The target is a SnoaL-like domain-containing protein from Actinomycetes.

Target sequence: MSEFATPRAVFQRLIDGVTARRPDGLPQLYAEDAVVVHPFAHPASRLEGREALRAHFARLETLPVEMKARNVVVHQTADPEVIVAEFEYAGRNTETGRDFVVPNVFVMRVRGGRIVESRDYAHHQAFEEAMA

Starting nanobody, numbered sequentially along the chain: QLQLVETGGGLVKPGGSLRLSCVVSGFAIEYFNMAWVRQAPGKELEWVSTIKQFSGSTYYEDSVRGRFTISTDNAKNTLYLQMSSLKPEDTAVYYCARVLKYKDSDEPVYNPWGQGTQVTVSS

This is the structural model for those sequences.
């Protein structure tokens, strides 16, 4: 039997790593040629490959936030590789003291224990207000 | 350490153009609202322009609208101000800044901001 991490387990490691503010291990959750898009970003965002993701997570580490993931609901689709994860980041901007909640929906495909593609539908206006 | 370094100022004749640059280190500008402000000799600071990075919206003080363009290159972590049709009234030290709104404050705060670059518009 395969011992690869399930899509749910990979997603959980992702949000745990982001909220722990420990970016070094996060690129390894992705396939080398993984593609991540943020369809609601303006301008639209596309990250191709593990090295682009490494740079992305390093930049996110600089944000002055303390946050947790909450209200996490993971839907296993009929395709065993594909999940839909609903969750929110909730926390505080440590520079300004303001509280925030940022809802998210991720649609991701995990193959061989690694994310090969993901569409990350973040509530970018809420994040903008959190960083304002 | 957060650092914003403005360049691109100088002496220019009325009607001329300049592009100011602000190279940022210590934070990723793509996650924050960024602004240009200026201070003419003997005057108070004046807001010039803001870019809201997540929406892509840009905003301008009335006297510069149509003449100045704020933009970013997030890969270079750099903020720009393209200035055209420059007038003597545009003479000032120009600063780039990050815009924050603190808990329990009614007004935005510029933090951090740079050392500034001088723009002089004169015959």
């Amino acid at each position: 039997m395969s011992e690869f991490a399930t899509p749910r387990a990979v997603f959980q490691r992702l949000i745990d790593g982001v909220t722990a503010r420990r970016p070094d291990g996060l690129p390894q959750l992705y396939a080398e040629d993984a593609v991540v898009v943020h369809p609601f970003a303006h301008p639209a965002s596309r990250l191709e490959g593990r090295e682009a993701l490494r740079a992305h997570f390093a930049r996110l580490e600089t944000l002055p936030v303390e946050m947790k993931a909450r209200n996490v609901v993971v839907h296993q689709t009929a395709d065993p590789e594909v999940i839909v994860a609903e969750f929110e980041y909730a926390g505080r901007n440590t520079e300004t003291g303001r509280d925030f909640v940022v809802p998210n929906v991720f649609v991701m495909r995990v193959r061989g224990g690694r994310i090969v593609e993901s569409r990350d539908y973040a509530h970018h206006q809420a994040f903008e207000e959190a960083m304002a | 350490q957060l650092q914003l370094v403005e360049t691109g100022g100088g002496l220019v004749k009325p009607g001329g153009s300049l592009r100011l640059s602000c190279v940022v280190s210590g934070f990723a500008i793509e996650y924050f609202n960024m602004a240009w402000v200026r201070q003419a000799p003997g005057k108070e600071l004046e807001w010039v322009s803001t870019i809201k990075q997540f929406s892509g919206s840009t905003y301008y003080e009335d006297s510069v609208r149509g003449r100045f363009t704020i933009s970013t290159d997030n890969a270079k972590n750099t903020l720009y101000l393209q200035m055209s049709s420059l007038k003597p009234e545009d003479t000032a030290v120009y600063y780039c800044a990050r815009v924050l709104k603190y808990k329990d404050s009614d007004e935005p705060v510029y933090n951090p901001w740079g050392q500034g670059t001088q723009v002089t518009v004169s015959s």

Every structure and every effect on binding described here is a computer prediction rather than a measurement.

## Step 1: K101R

Q: Binder K101, in CDR3, shares a backbone hydrogen bond with target A132. Does K101R bind more tightly or more loosely than the starting design?

A: Neither; it is predicted to bind about as well, and K101 stays. Arginine keeps the bond, which needs no particular side chain.

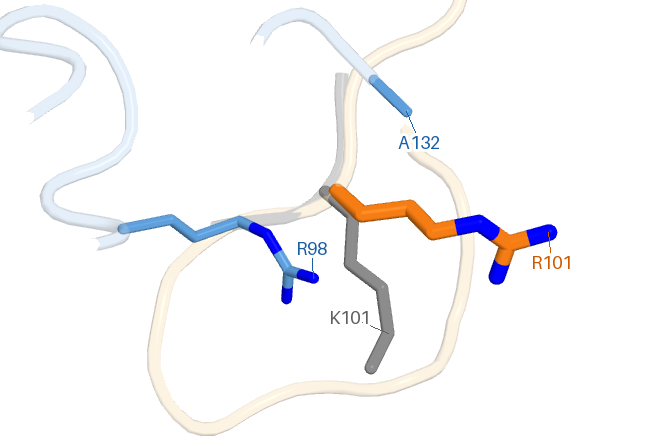
K101R beside target R98 and A132, with the old side chain gray, the new one orange and target residues blue. Only one of the repeated predictions is pictured each time, with dashes for its possible hydrogen bonds; the text follows the consensus of the predictions, so the two can differ.

## Step 2: S55R

Q: Binder S55, in CDR2, makes a backbone hydrogen bond to target H42. Were the binder to carry S55R, how would it fare?

A: It is predicted to be on par with the best design so far, so S55 stays. The arginine only grazes target Q125.

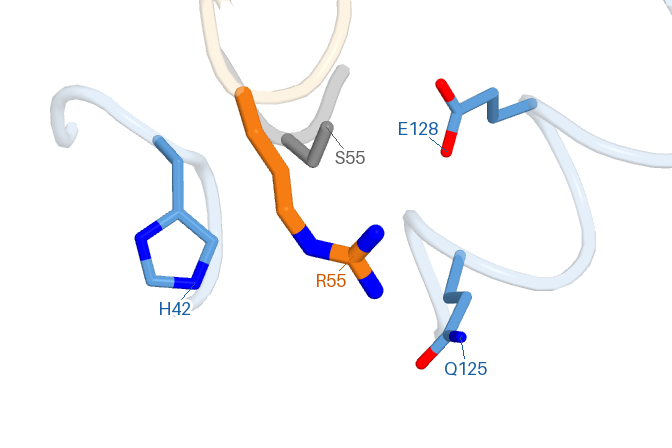
S55R with target H42, Q125 and E128.

## Step 3: Y102H

Q: Binder Y102, in CDR3, rests against target E95 and T96. Does binding survive Y102H intact?

A: No, predicted binding weakens. Histidine keeps the T96 contact, but both it and binder L100 lose E95. A smaller, more polar ring may cover this target loop less well.

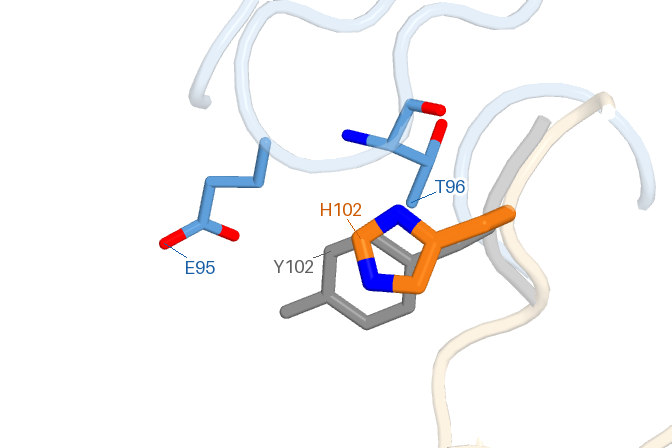
Y102H with target E95 and T96.

## Step 4: Y31L

Q: Binder Y31, in CDR1, lies against target R59, L60, L63 and F127. Does Y31L tighten or loosen binding?

A: It loosens the modelled binding. Leucine keeps the other contacts but misses F127, suggesting that it is too short to span this largely hydrophobic patch.

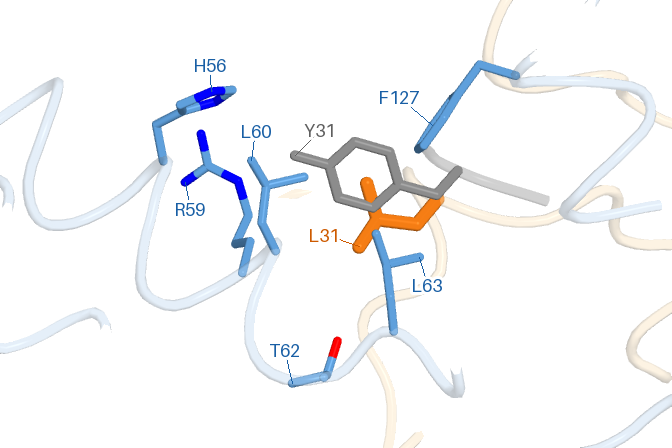
Y31L with target R59, L60, L63 and F127.

## Step 5: L100H

Q: Binder L100, in CDR3, touches target E95, T96 and A132. How would a binder with L100H fare?

A: It is expected to fare far worse than the best design so far. No reliable bound structure emerges, so contacts cannot explain the loss, though a polar ring may fit poorly here.

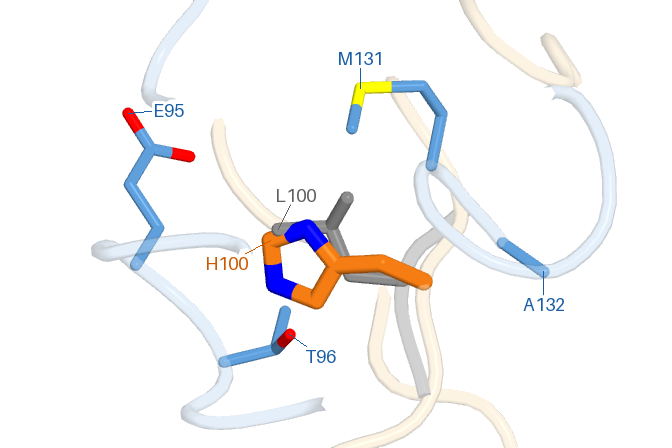
L100H with target E95, T96, M131 and A132.

## Step 6: Y102R and N111E

Q: In CDR3, binder Y102 touches target E95 and T96, while binder N111 just brushes E95. Does binding survive Y102R with N111E?

A: It is predicted to weaken. R102 hydrogen-bonds to the backbone of target E95, E111 has no lasting contact, and binder L100 loses E95. Lost packing or repulsion between glutamates could be responsible; the mutations cannot be separated.

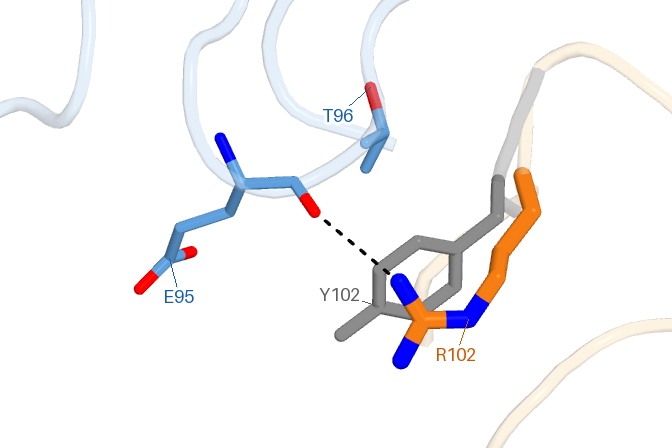
Y102R with target E95 and T96.

## Step 7: Y31G and F32W

Q: In CDR1, binder Y31 covers target R59, L60, L63 and F127, and binder F32 meets target L63, P64 and M131. Is binding tighter or looser with Y31G and F32W?

A: Far looser in the prediction, with no dependable placement of the binder. Removing one ring, enlarging the other, or both may spoil the hydrophobic fit.

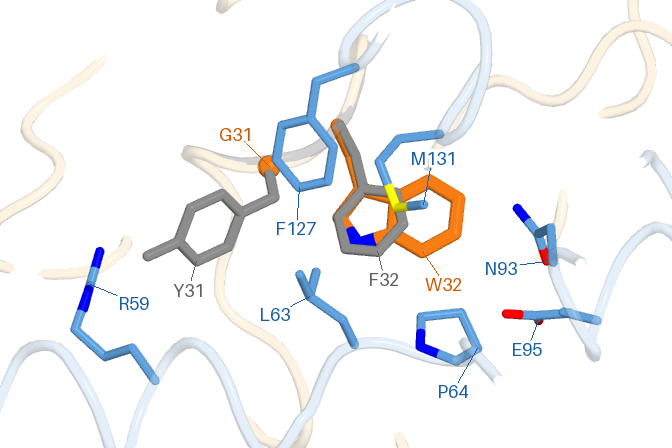
Y31G and F32W laid onto the earlier design's pose, with target R59, L63, P64, F127 and M131.

## Step 8: Y31Q

Q: Binder Y31 sits on the target patch around L60, L63 and F127. Were the binder to carry Y31Q, how would it compare?

A: It is predicted to do far worse, and its bound position becomes uncertain. Together with Y31L, this suggests that the patch prefers a large, mostly nonpolar side chain.

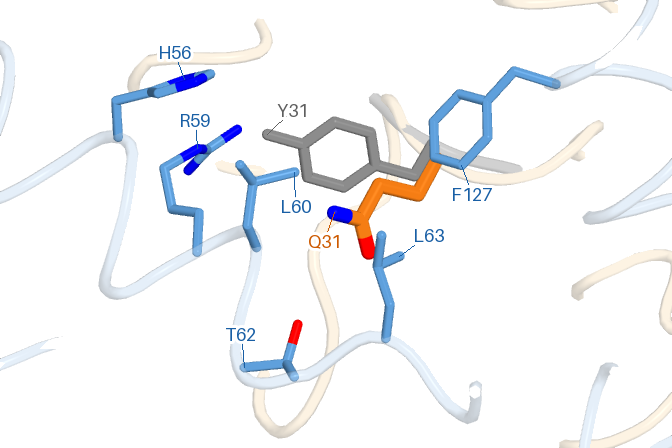
Y31Q laid onto the earlier design's pose, with target R59, L60, L63 and F127.

## Step 9: F54L and S57E

Q: In CDR2, binder F54 leans on target F127 and E128, while binder S57 has no stable contact. Does binding survive F54L with S57E?

A: Yes, and predicted binding improves, so both are carried forward. L54 keeps those contacts and adds target M131; E57 finds no steady partner. Leucine may fit this helix better, although this step alone cannot assign credit.

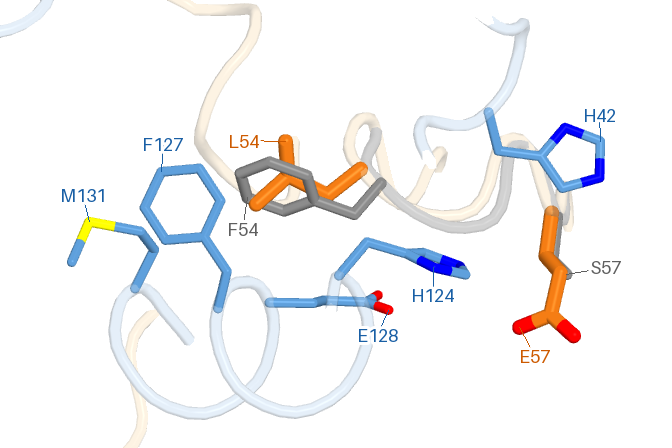
F54L and S57E with target F127, E128 and M131.

## Step 10: Y102L

Q: Binder Y102 now rests on target T96 alone. Does Y102L bind more tightly or more loosely than the best design so far?

A: More tightly, by prediction, and it is kept. L102 still touches T96, while binder F32 gains target P64 and binder L100 loses target E95. The contacts give no clear explanation, but a compact nonpolar side chain may suit this spot.

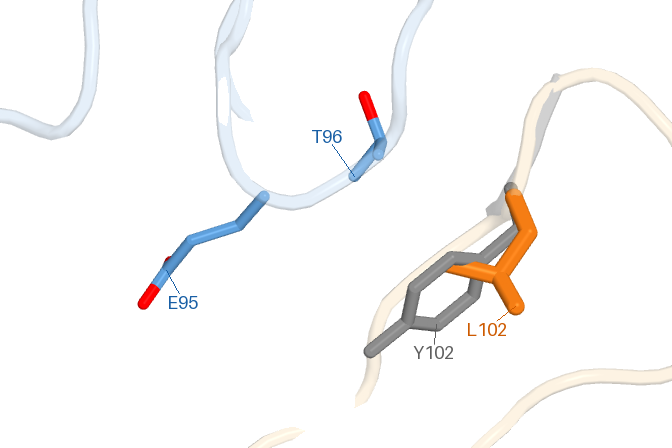
Y102L with target E95 and T96.

## Step 11: L54P

Q: Binder L54 touches target H124, F127, E128 and M131, with a backbone hydrogen bond to H124. How would L54P fare?

A: Far worse, according to the prediction. Proline retains only the E128 contact. Its ring constrains the backbone and has little reach, which probably costs both the bond and the packing.

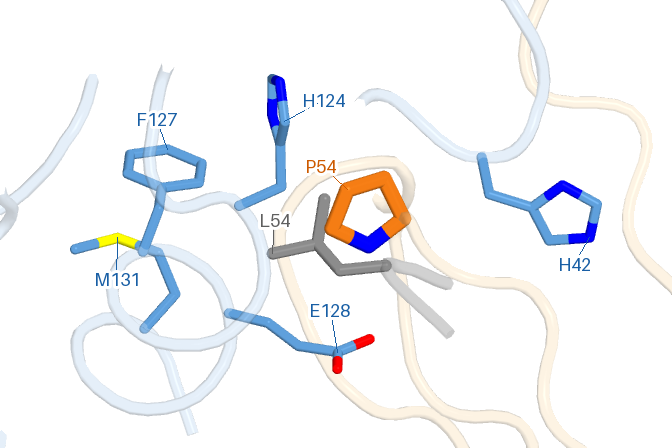
L54P with target H124, F127, E128 and M131.

## Step 12: E30N and K101D

Q: Binder E30, in CDR1, forms a salt bridge with target R59, and binder K101 makes backbone hydrogen bonds with target R98 and A132. Does binding survive E30N with K101D?

A: No, computed binding falls sharply, leaving no trustworthy complex. E30N removes a partner charge and K101D reverses a charge; either or both could matter.

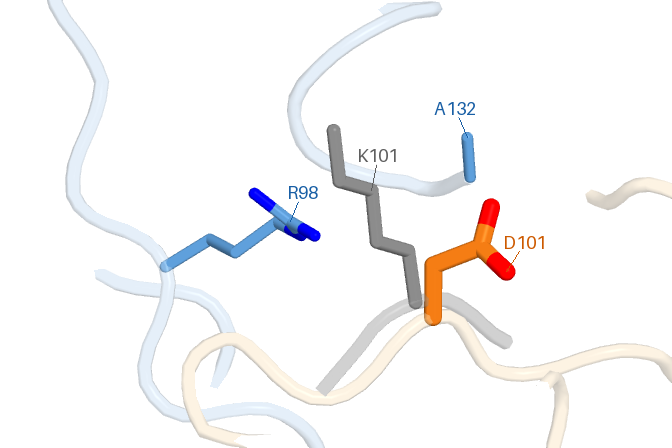
K101D with target R98 and A132.

## Step 13: S55R

Q: Binder S55 still makes its backbone hydrogen bond to target H42. In the best design so far, does S55R tighten or loosen binding?

A: It tightens predicted binding and is carried forward. R55 lies along target Q125 and E128 and forms salt bridges with E128 and E129. Binder N33 gains a hydrogen bond to E128 and binder F32 gains target M131, though binder L54 loses target H124. The same mutation is neutral in step 2, so the intervening mutations probably help arginine reach these acidic residues.

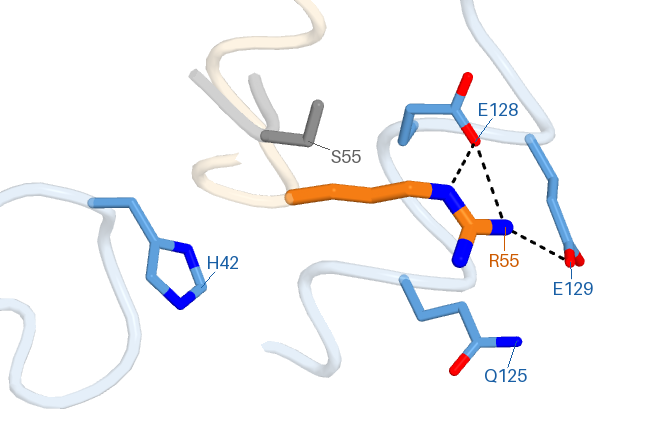
S55R with target H42, Q125, E128 and E129.

## Step 14: R55K

Q: Binder R55 touches target Q125 and pairs with E128 and E129. Were the binder to carry R55K, how would it fare?

A: It is expected to fare worse. Lysine keeps the E128 salt bridge but loses Q125 and E129. Arginine's broader charged group seems better able to engage both glutamates.

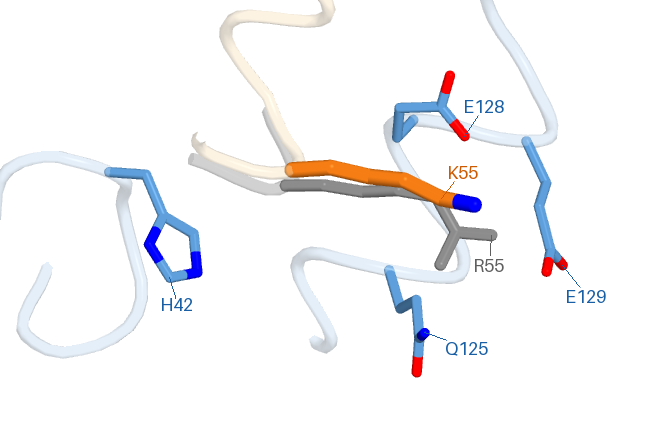
R55K with target Q125, E128 and E129.

## Step 15: Y31F and L54F

Q: Binder Y31 contacts target L60, L63 and F127, and binder L54 contacts target F127, E128 and M131. Does binding survive Y31F with L54F?

A: No, modelled binding weakens greatly. F31 keeps its contacts and adds target R59, whereas F54 misses M131 and binder N33 loses its bond to E128. That points toward position 54 without isolating it.

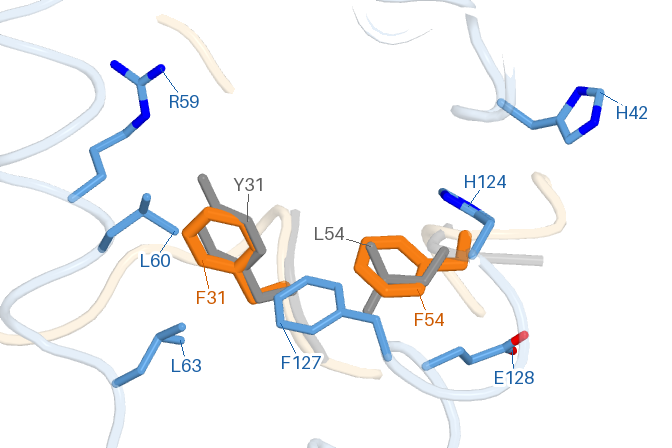
Y31F and L54F with target R59, L60, L63, F127 and E128.

## Step 16: L54F and R55S

Q: Binder L54 and R55 together engage target Q125, F127, E128, E129 and M131. Is binding tighter or looser with L54F and R55S?

A: Much looser, as computed. F54 lacks the M131 contact, and S55 only skims target H42 and E128. Lost packing and lost salt bridges may both contribute.

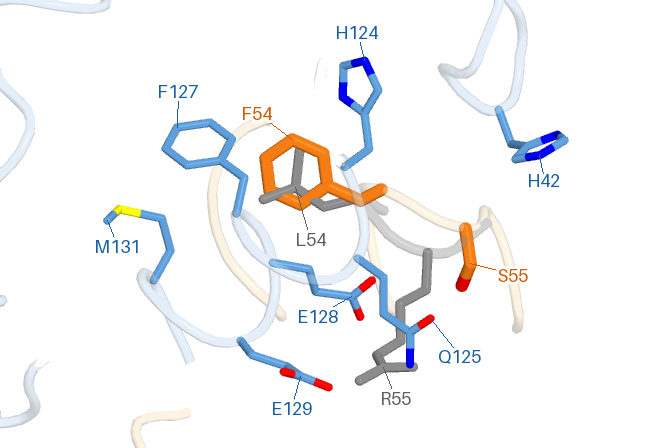
L54F and R55S with target Q125, F127, E128, E129 and M131.

## Step 17: R55Y and K103E

Q: Binder R55 pairs with target E128 and E129. Binder K103, in CDR3, shares a backbone hydrogen bond with target T96, touches target G97 and R98, and lies near the like-charged target R92. How would R55Y with K103E fare?

A: Far worse in the prediction, with no convincing bound arrangement. Tyrosine cannot form arginine's salt bridges, a plausible cause, but the effect of K103E alone is unknown.

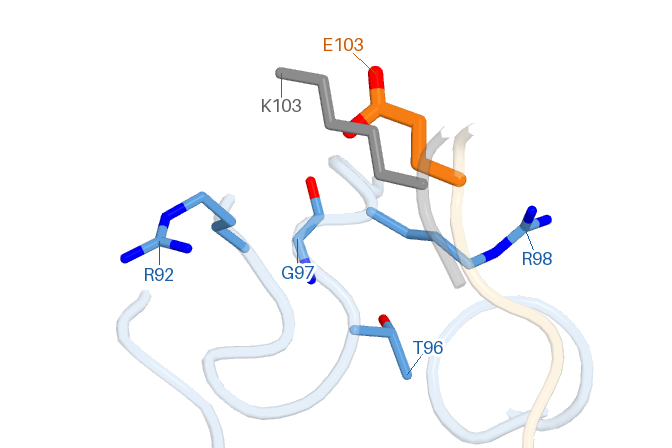
K103E with target R92, T96, G97 and R98.

## Step 18: L54F

Q: Binder L54 nestles against target F127, E128 and M131. Does binding survive L54F alone?

A: No, predicted binding drops steeply. F54 gains packing and a backbone hydrogen bond with target H124, but loses M131, and binder N33 loses its bond to E128. This isolates leucine's advantage in this design, probably a better fit against the helix.

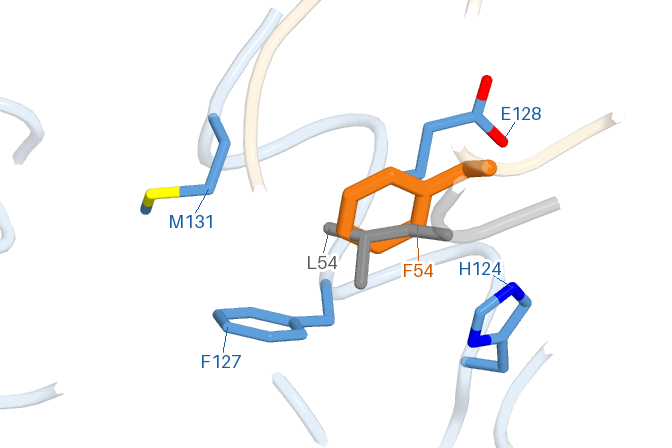
L54F with target H124, F127, E128 and M131.

## The resulting design

The best design overall comes from step 13. It carries F54L, S55R, S57E and Y102L and is predicted to bind far better than the start, with a confidently modelled interface.

Final sequence: QLQLVETGGGLVKPGGSLRLSCVVSGFAIEYFNMAWVRQAPGKELEWVSTIKQLRGETYYEDSVRGRFTISTDNAKNTLYLQMSSLKPEDTAVYYCARVLKLKDSDEPVYNPWGQGTQVTVSS

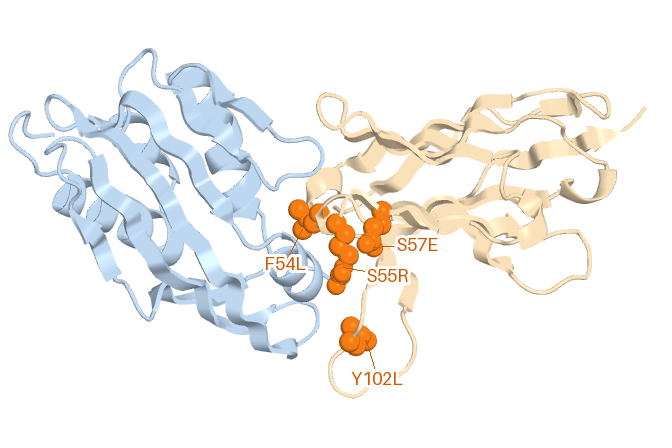
The whole final complex, with the target pale blue, the binder pale orange and side chains that differ from the start as orange spheres.

Against the target helix bearing F127 to M131, the predictions favor leucine at binder position 54 and, alongside it, arginine at 55 to pair with target E128 and E129. Binder N33 adds a hydrogen bond there. The hydrophobic patch around target L60, L63 and F127 favors a large aromatic at binder position 31, flanked by binder F32 and by binder E30's salt bridge to target R59.

Along the target loop around T96, the predictions favor leucine at binder positions 100 and 102. Binder K101 and K103 supply backbone hydrogen bonds, and binder R98 pairs with target E95.

On the binder, the predictions argue against smaller or more polar residues at 31, histidine at 100 or 102, proline or phenylalanine at 54, and even lysine in place of arginine at 55.